Mutating a minibinder against a Streptomyces lipoprotein

The target is a lipoprotein from Streptomyces: MNNGSALRPRLLAALGAALLLTSCSSAGEDDHRTTDERASHWGKDMGAPEASAFMKVAVPESATEVKGAVQINPQEDIYLLSFVTDERTAVRVAEDLRPEKPLRTRNQDLPGPTELFGHLGLAEPQSEKGVRWAGVCPPCVGDSRRSEVQWIEIHVLELDRGTTRVYMQAF

The starting binder is: MSEIFEKIKKMSIEELKELLKELVEEAKNMPEKKDEAEWLIKAIERYLKSGKYSKEHLLIFLERILFILMN

Here is the predicted structure of the unmutated complex.
Amino acid sequence: MNNGSALRPRLLAALGAALLLTSCSSAGEDDHRTTDERASHWGKDMGAPEASAFMKVAVPESATEVKGAVQINPQEDIYLLSFVTDERTAVRVAEDLRPEKPLRTRNQDLPGPTELFGHLGLAEPQSEKGVRWAGVCPPCVGDSRRSEVQWIEIHVLELDRGTTRVYMQAF
Amino acid sequence: MSEIFEKIKKMSIEELKELLKELVEEAKNMPEKKDEAEWLIKAIERYLKSGKYSKEHLLIFLERILFILMN
């Protein structure tokens, strides 16, 4: 997407300005990460069943390596679910979310700042080469099945021919 | 680019909120990106009005809006 237009300079200027402005935060802002850690923790005895129930996503019967967790936060919890299944099943799980755009390849030059899947012993999917992703705001598309979900997304990574890892997160 | 994300991870909740607001406005001012990102923008604006913020939620939304703006 490099067309040399003002779009790139404006985006970089917005990021730079925001980062420079935020450097004026009080000295207490460095303790902010510590405060967030005190307020955030991984739920004891909460895993794939809790995540599956919140997301209204049935773990396929063919799935292996089923993992899940719930990060408890002061505002809203974050639910994680991961499993390995066949490609067609993974695509059907993604399609059931009714995403704005279908699964598509991610830009590998822009790894994200989130590190949630490390808790499940997995590399972060946004950093994996060849990963495809989709996301949706269920209320925005009228998906009443997921009335408690504000955002849900899925990453799908081919592990070998026909075998695919699904990563899901929601809040 | 990874240096920018390392700085973003160190930002406070209020700083992340302001950055997210700016990126949403940038997407709205780019007609191609606005149409592509409409559902994400709606989700972010709904979230920002909730008054209940967590750093992890803000980071997730920031990552997603940046993916759209950078592609």

All structures and binding outcomes described here come from computer prediction, and none has been measured.

What happens with the binder mutation Glu56→Asn, in helix 4, where the glutamate rests against the target's Ile78 and Leu116?

Prediction: The variant is expected to bind better, and it becomes the parent, the design on which further mutations are made. Asn56 hydrogen-bonds to target Gln71, and binder His57 gains contact with target Asn73. A neutral amide with a polar partner probably suits this spot better than a charge beside hydrophobic side chains.

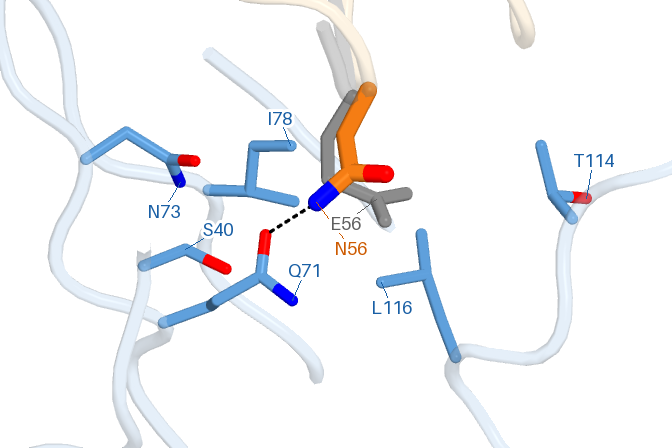
Glu56→Asn, with the old side chain in gray, the new one in orange, and target residues, including Gln71, Ile78 and Leu116, in blue. Here and below, any dashes link polar atoms that lie close in one sampled model; a bond that most other predictions lack is treated as absent in the text.

Binder Lys52 sits in a loop and grazes the target's Gln75 and Glu76. How does Lys52→Trp fare?

Prediction: It comes out behind, and the parent stays. Trp52 lies against target Gln75, but binder Tyr47 loses target Phe171. The bulky ring may disturb the packing nearby.

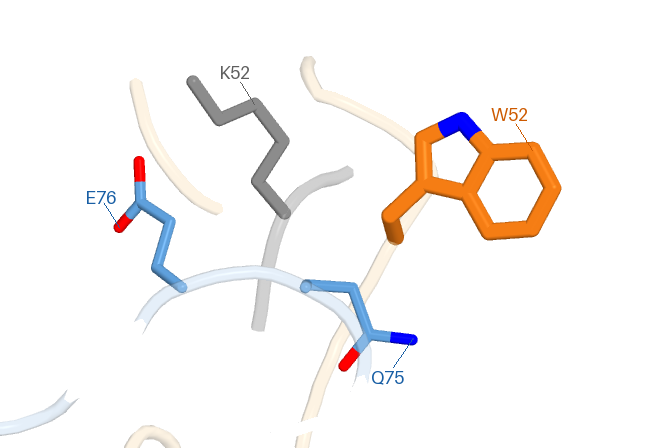
Lys52→Trp beside target Gln75 and Glu76.

What does Phe67→Glu do in binder helix 4, where the ring contacts target Arg106, Asn107 and Leu110?

Prediction: Computed binding is about the same, so Phe67 stays. Glu67 forms a salt bridge with target Arg106 and still meets Leu110. Among other shifts, binder Glu32 gains a salt bridge to target Arg8, while binder Glu36 loses its own to target Arg104. Gains and losses may cancel.

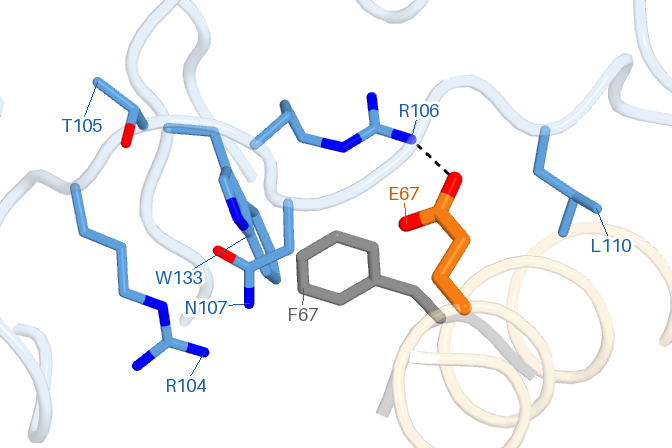
Phe67→Glu with target residues including Arg106, Asn107 and Leu110.

The binder's loop residue Gly51 only brushes target Gln75. What follows from Gly51→Asn?

Prediction: The variant is modelled as level with the parent and is not kept. Asn51 makes equally faint contact, which suggests that it adds little, and binder Glu63 loses its hydrogen bond to target Thr114.

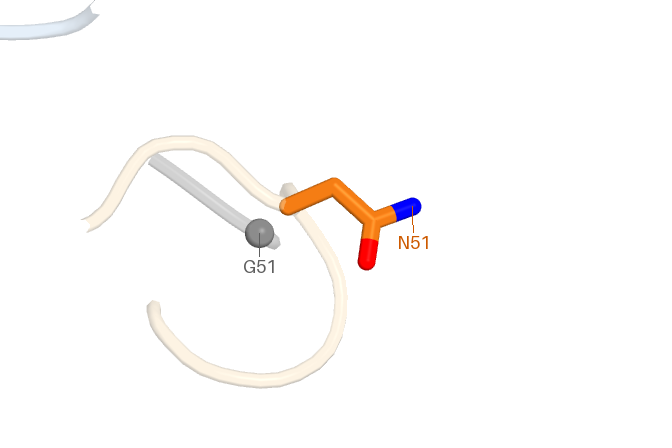
Gly51→Asn, with no target residue near enough to be drawn.

How does Met70→Arg compare with the parent, whose methionine, late in helix 4, just reaches target Leu110?

Prediction: This mutation is expected to hurt and is dropped. Arg70 only skims target Ser5, Leu7 and Leu110. A charge with no acidic partner may be unwelcome beside these leucines.

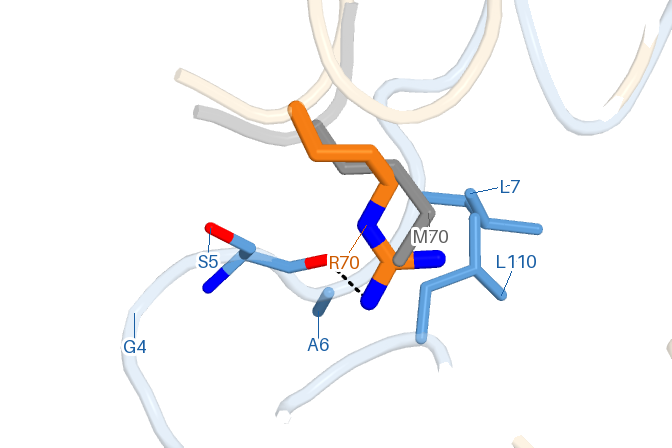
Met70→Arg near target residues including Ser5, Leu7 and Leu110.

Phe61, in binder helix 4, nestles against target Trp151 and Phe171. What is the effect of Phe61→His?

Prediction: The variant is predicted to bind far worse, so Phe61 remains. His61 holds on to Phe171 but loses Trp151. Binder His57 also parts from target Asn73, and binder Phe67 from target Leu110. The smaller, more polar ring seems a poor match for this aromatic patch.

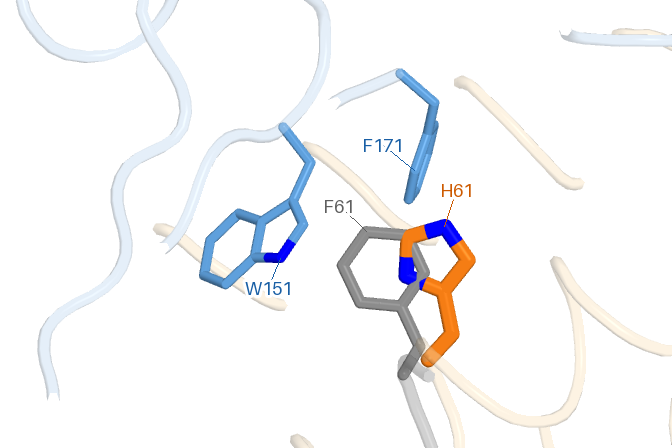
Phe61→His beside target Trp151 and Phe171.

What comes of Ser54→Gln, at a binder loop serine that touches and hydrogen-bonds to target Asn73?

Prediction: It falls far behind the parent and is discarded. Gln54 still touches Asn73 but lacks the hydrogen bond, and the backbone hydrogen bond between binder Tyr53 and target Gln75 disappears too. Serine's short reach probably lets this loop sit close to the target.

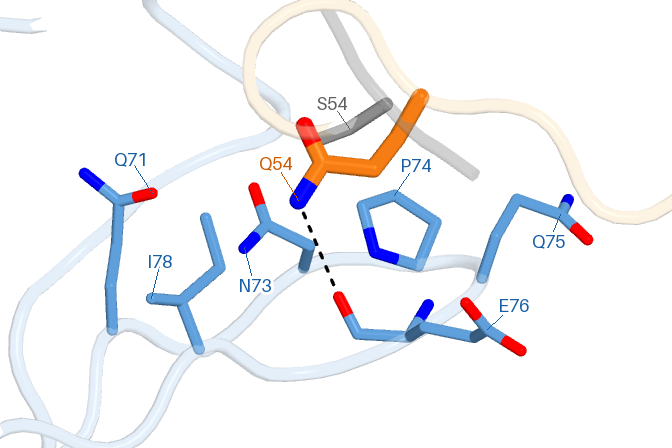
Ser54→Gln with target residues including Asn73, Gln75 and Glu76.

Glu63, in binder helix 4, lies along target Gly112 and Pro113 and hydrogen-bonds to Thr114 and Gln126. What does Glu63→Ala do?

Prediction: Binding is computed to worsen, and Glu63 is retained. Ala63 makes only glancing contact with target Leu110. A methyl group cannot replace the glutamate's hydrogen bonds, which likely outweighs the contacts gained elsewhere.

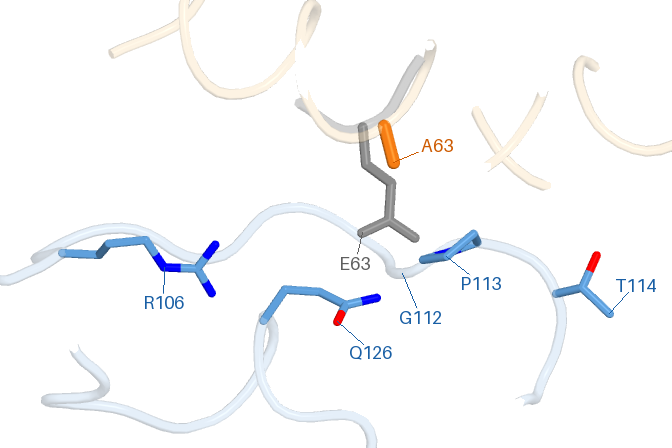
Glu63→Ala with target residues including Pro113, Thr114 and Gln126.

How does the binder respond to Leu19→Ser in its helix 2, where the leucine leans on target Ala18?

Prediction: The variant comes out behind and is set aside. Ser19 has no lasting contact with the target, and binder His57 loses its hydrogen bond to the backbone of target Glu76. Serine may both remove hydrophobic contact and make helix 2 less stable.

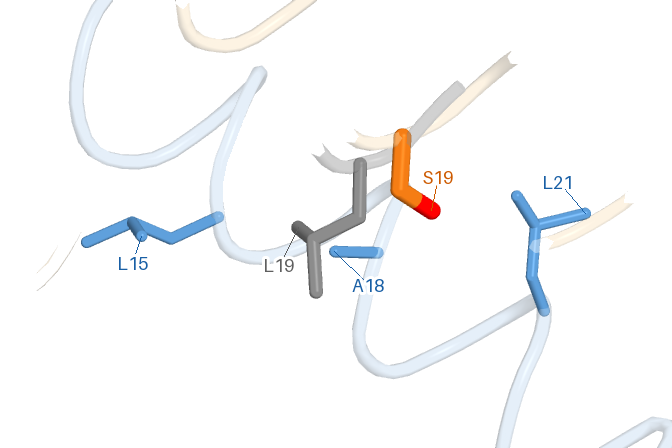
Binder Leu19→Ser near target Leu15, Ala18 and Leu21.

In binder helix 1, Phe5 covers target Leu110, Pro111 and Pro113. What happens with Phe5→Ile?

Prediction: The change is expected to hurt, so the parent stands. Ile5 reaches Leu110 and Pro113 but not Pro111, and binder Ile60 loses target Leu116. A flat ring probably spans this proline-rich loop better than a branched chain does.

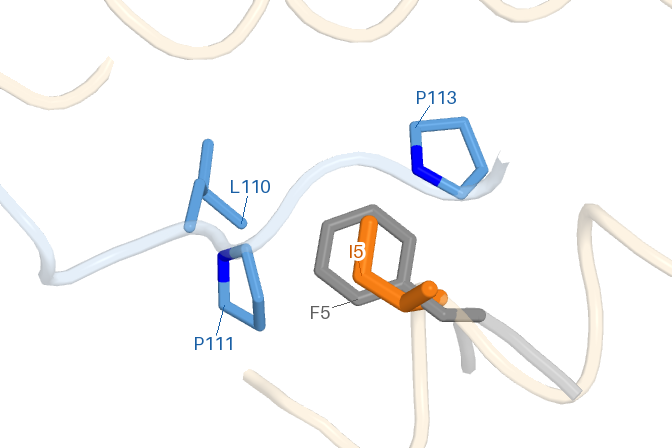
Phe5→Ile beside target Leu110, Pro111 and Pro113.

What about Lys52→His, at the binder loop lysine that lightly meets target Gln75 and Glu76?

Prediction: It is predicted to bind worse, and Lys52 stays. His52 finds no stable partner, and binder Tyr53 loses its backbone hydrogen bond with target Gln75. Since tryptophan also falls behind, this loop may prefer a flexible, positive side chain to a ring.

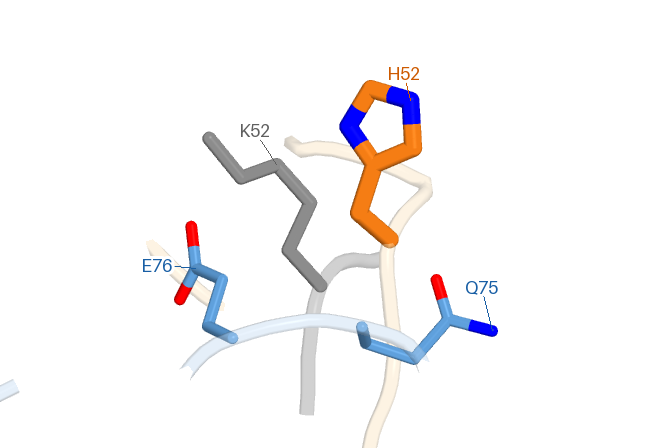
Lys52→His beside target Gln75 and Glu76.

Lys42, in binder helix 3, forms a salt bridge with target Glu100 and touches Cys140. How does Lys42→His fare?

Prediction: The variant trails the parent and is not adopted. His42 keeps neither contact, and binder Ala43 loses target Trp151. Histidine is probably too short and too weakly charged to pair with the glutamate.

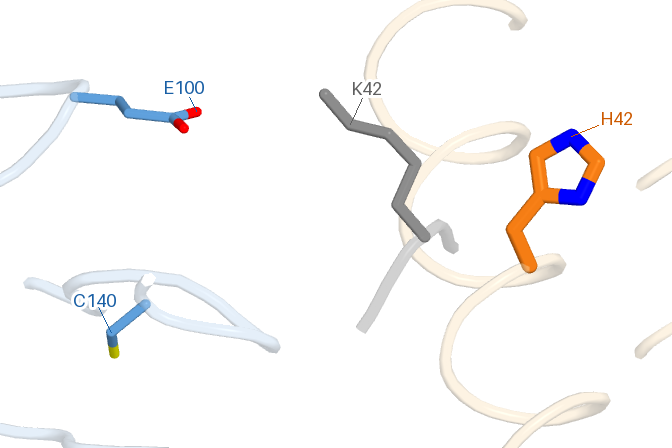
Lys42→His with target Glu100 and Cys140.

His57, in binder helix 4, contacts target Asn73, Glu76, Ile78 and Phe171 and hydrogen-bonds to the Glu76 backbone. What does His57→Ser do?

Prediction: The variant is predicted to bind far better and becomes the parent, now carrying Asn56 and Ser57. The serine hydrogen-bonds to target Glu76 and still meets Phe171. Although some contacts elsewhere are lost, binder Asn56 gains target Thr114 and Leu116, and binder Leu59 also reaches Thr114. A smaller side chain may let helix 4 settle more snugly.

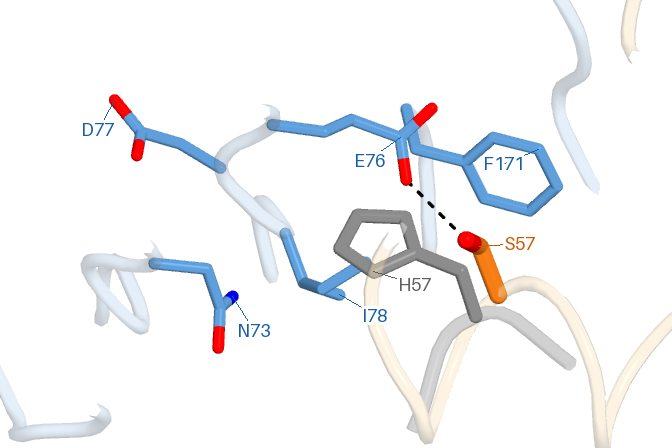
His57→Ser with target residues including Glu76, Ile78 and Phe171.

What is the effect of Ser2→Lys in binder helix 1, where the serine has no regular contact with the target?

Prediction: Expected binding is essentially unchanged, and Ser2 stays. Lys2 finds no partner either, which may explain the tie, although binder Trp39 picks up target Lys101, Gly135 and Trp151.

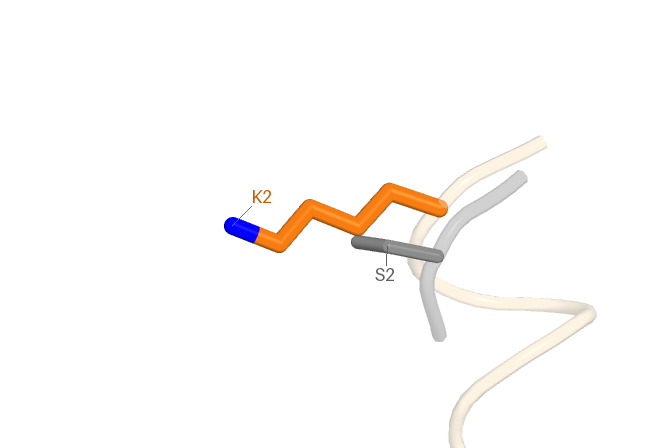
Ser2→Lys, with no target residue close enough to appear.

Arg46, in binder helix 3, rests on target Pro139. What follows from Arg46→Val?

Prediction: The variant draws level with the parent and is not carried forward. Val46 also rests on Pro139, suggesting that this contact needs only some nonpolar surface.

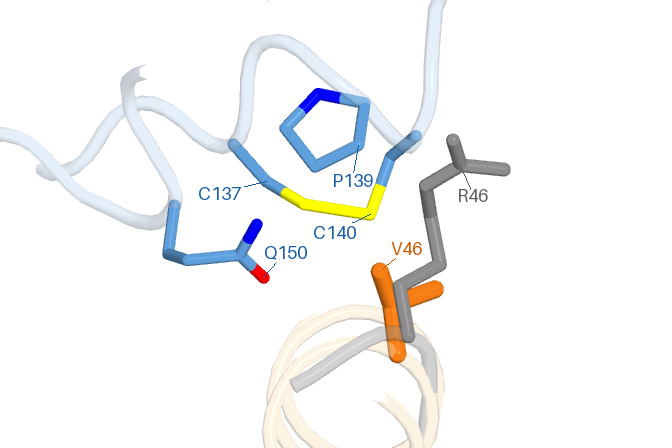
Arg46→Val near target Cys137, Pro139, Cys140 and Gln150.

What happens with Lys55→Asn in binder helix 4, where the lysine forms a salt bridge with target Glu37?

Prediction: It is expected neither to help nor to hurt, and the parent is kept. Asn55 makes no persistent contact, while binder Trp39 gains target Lys101 and Trp151. The salt bridge may be worth little, or those gains may offset its loss.

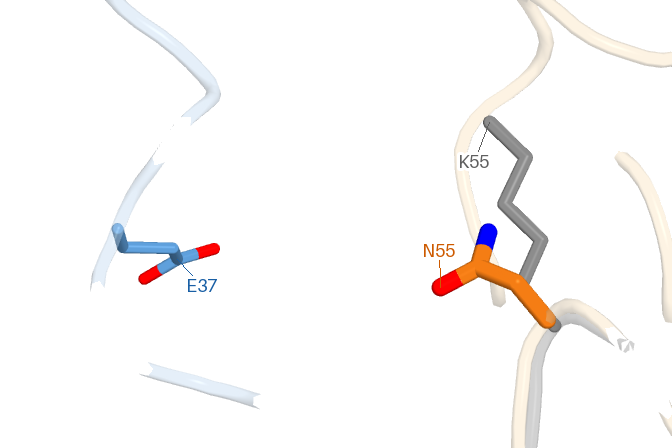
Lys55→Asn beside target Glu37.

Ile13, in binder helix 2, touches target Asp36. How does Ile13→Ala compare?

Prediction: Modelled binding hardly moves, so Ile13 remains. Ala13 loses the contact and binder Ile4 leaves target Leu15, while binder Trp39 again gains target Lys101 and Trp151. A hydrophobic side chain against an aspartate probably contributes little.

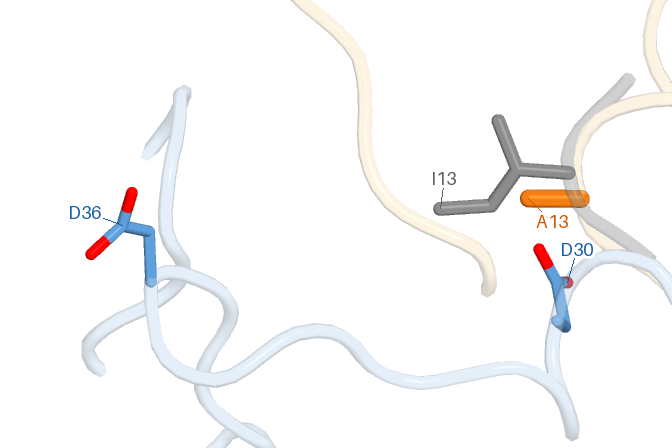
Ile13→Ala near target Asp30 and Asp36.

Ser57, in binder helix 4, hydrogen-bonds to target Glu76 and touches Phe171. What does Ser57→Tyr do?

Prediction: The variant comes out far behind, and Ser57 stays. Tyr57 contacts target Glu76, Ile78 and Phe171 and hydrogen-bonds to the Asp77 backbone, but the binder shifts on the target. Binder Ser54 loses target Asn73, and binder Asn56 loses target Leu116. As with histidine, a ring here seems too bulky for the neighboring residues to seat well.

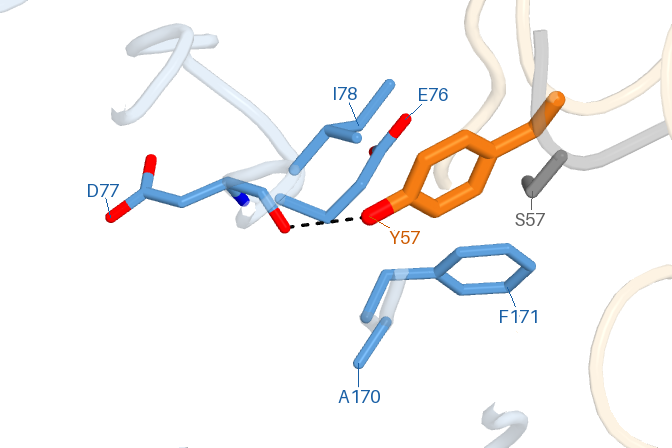
Ser57→Tyr with target residues including Glu76, Asp77, Ile78 and Phe171.

The best design overall carries Glu56→Asn and His57→Ser. It is predicted to bind far better than the starting binder, and its interface is modelled with confidence.

Its sequence is: MSEIFEKIKKMSIEELKELLKELVEEAKNMPEKKDEAEWLIKAIERYLKSGKYSKNSLLIFLERILFILMN

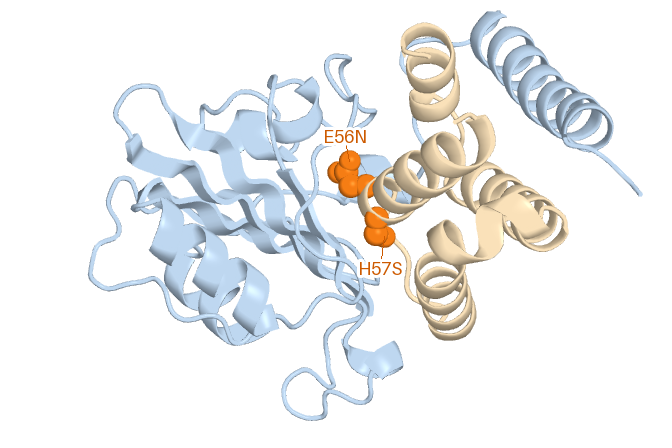
The whole final complex, with the target in pale blue, the binder in pale orange, and the mutated side chains Asn56 and Ser57 as orange spheres.

Against this target, the predictions favor an interface built around binder helix 4 and the loop before it. Binder position 61 does best with a hydrophobic aromatic ring against target Trp151 and Phe171. Positions 54 and 57 favor small hydrogen-bonding side chains near target Asn73 and Glu76, and position 56 favors a neutral amide facing target Gln71. At binder position 63, glutamate is preferred to alanine beside the target loop around Pro113.

Elsewhere on the binder, the predictions support keeping the ring of Phe5, the hydrophobic Leu19 and Met70, and the lysines at 42 and 52. Positions 2, 13, 46, 51, 55 and 67 each tolerate the substitution tried, without clear gain. The changes most worth avoiding are added bulk at 54 or 57 and a smaller, polar ring at 61, followed by such changes as a ring at 52 or arginine at 70. As position 57 illustrates, a side chain that touches more of the target can still give worse predicted binding than a small one that fits.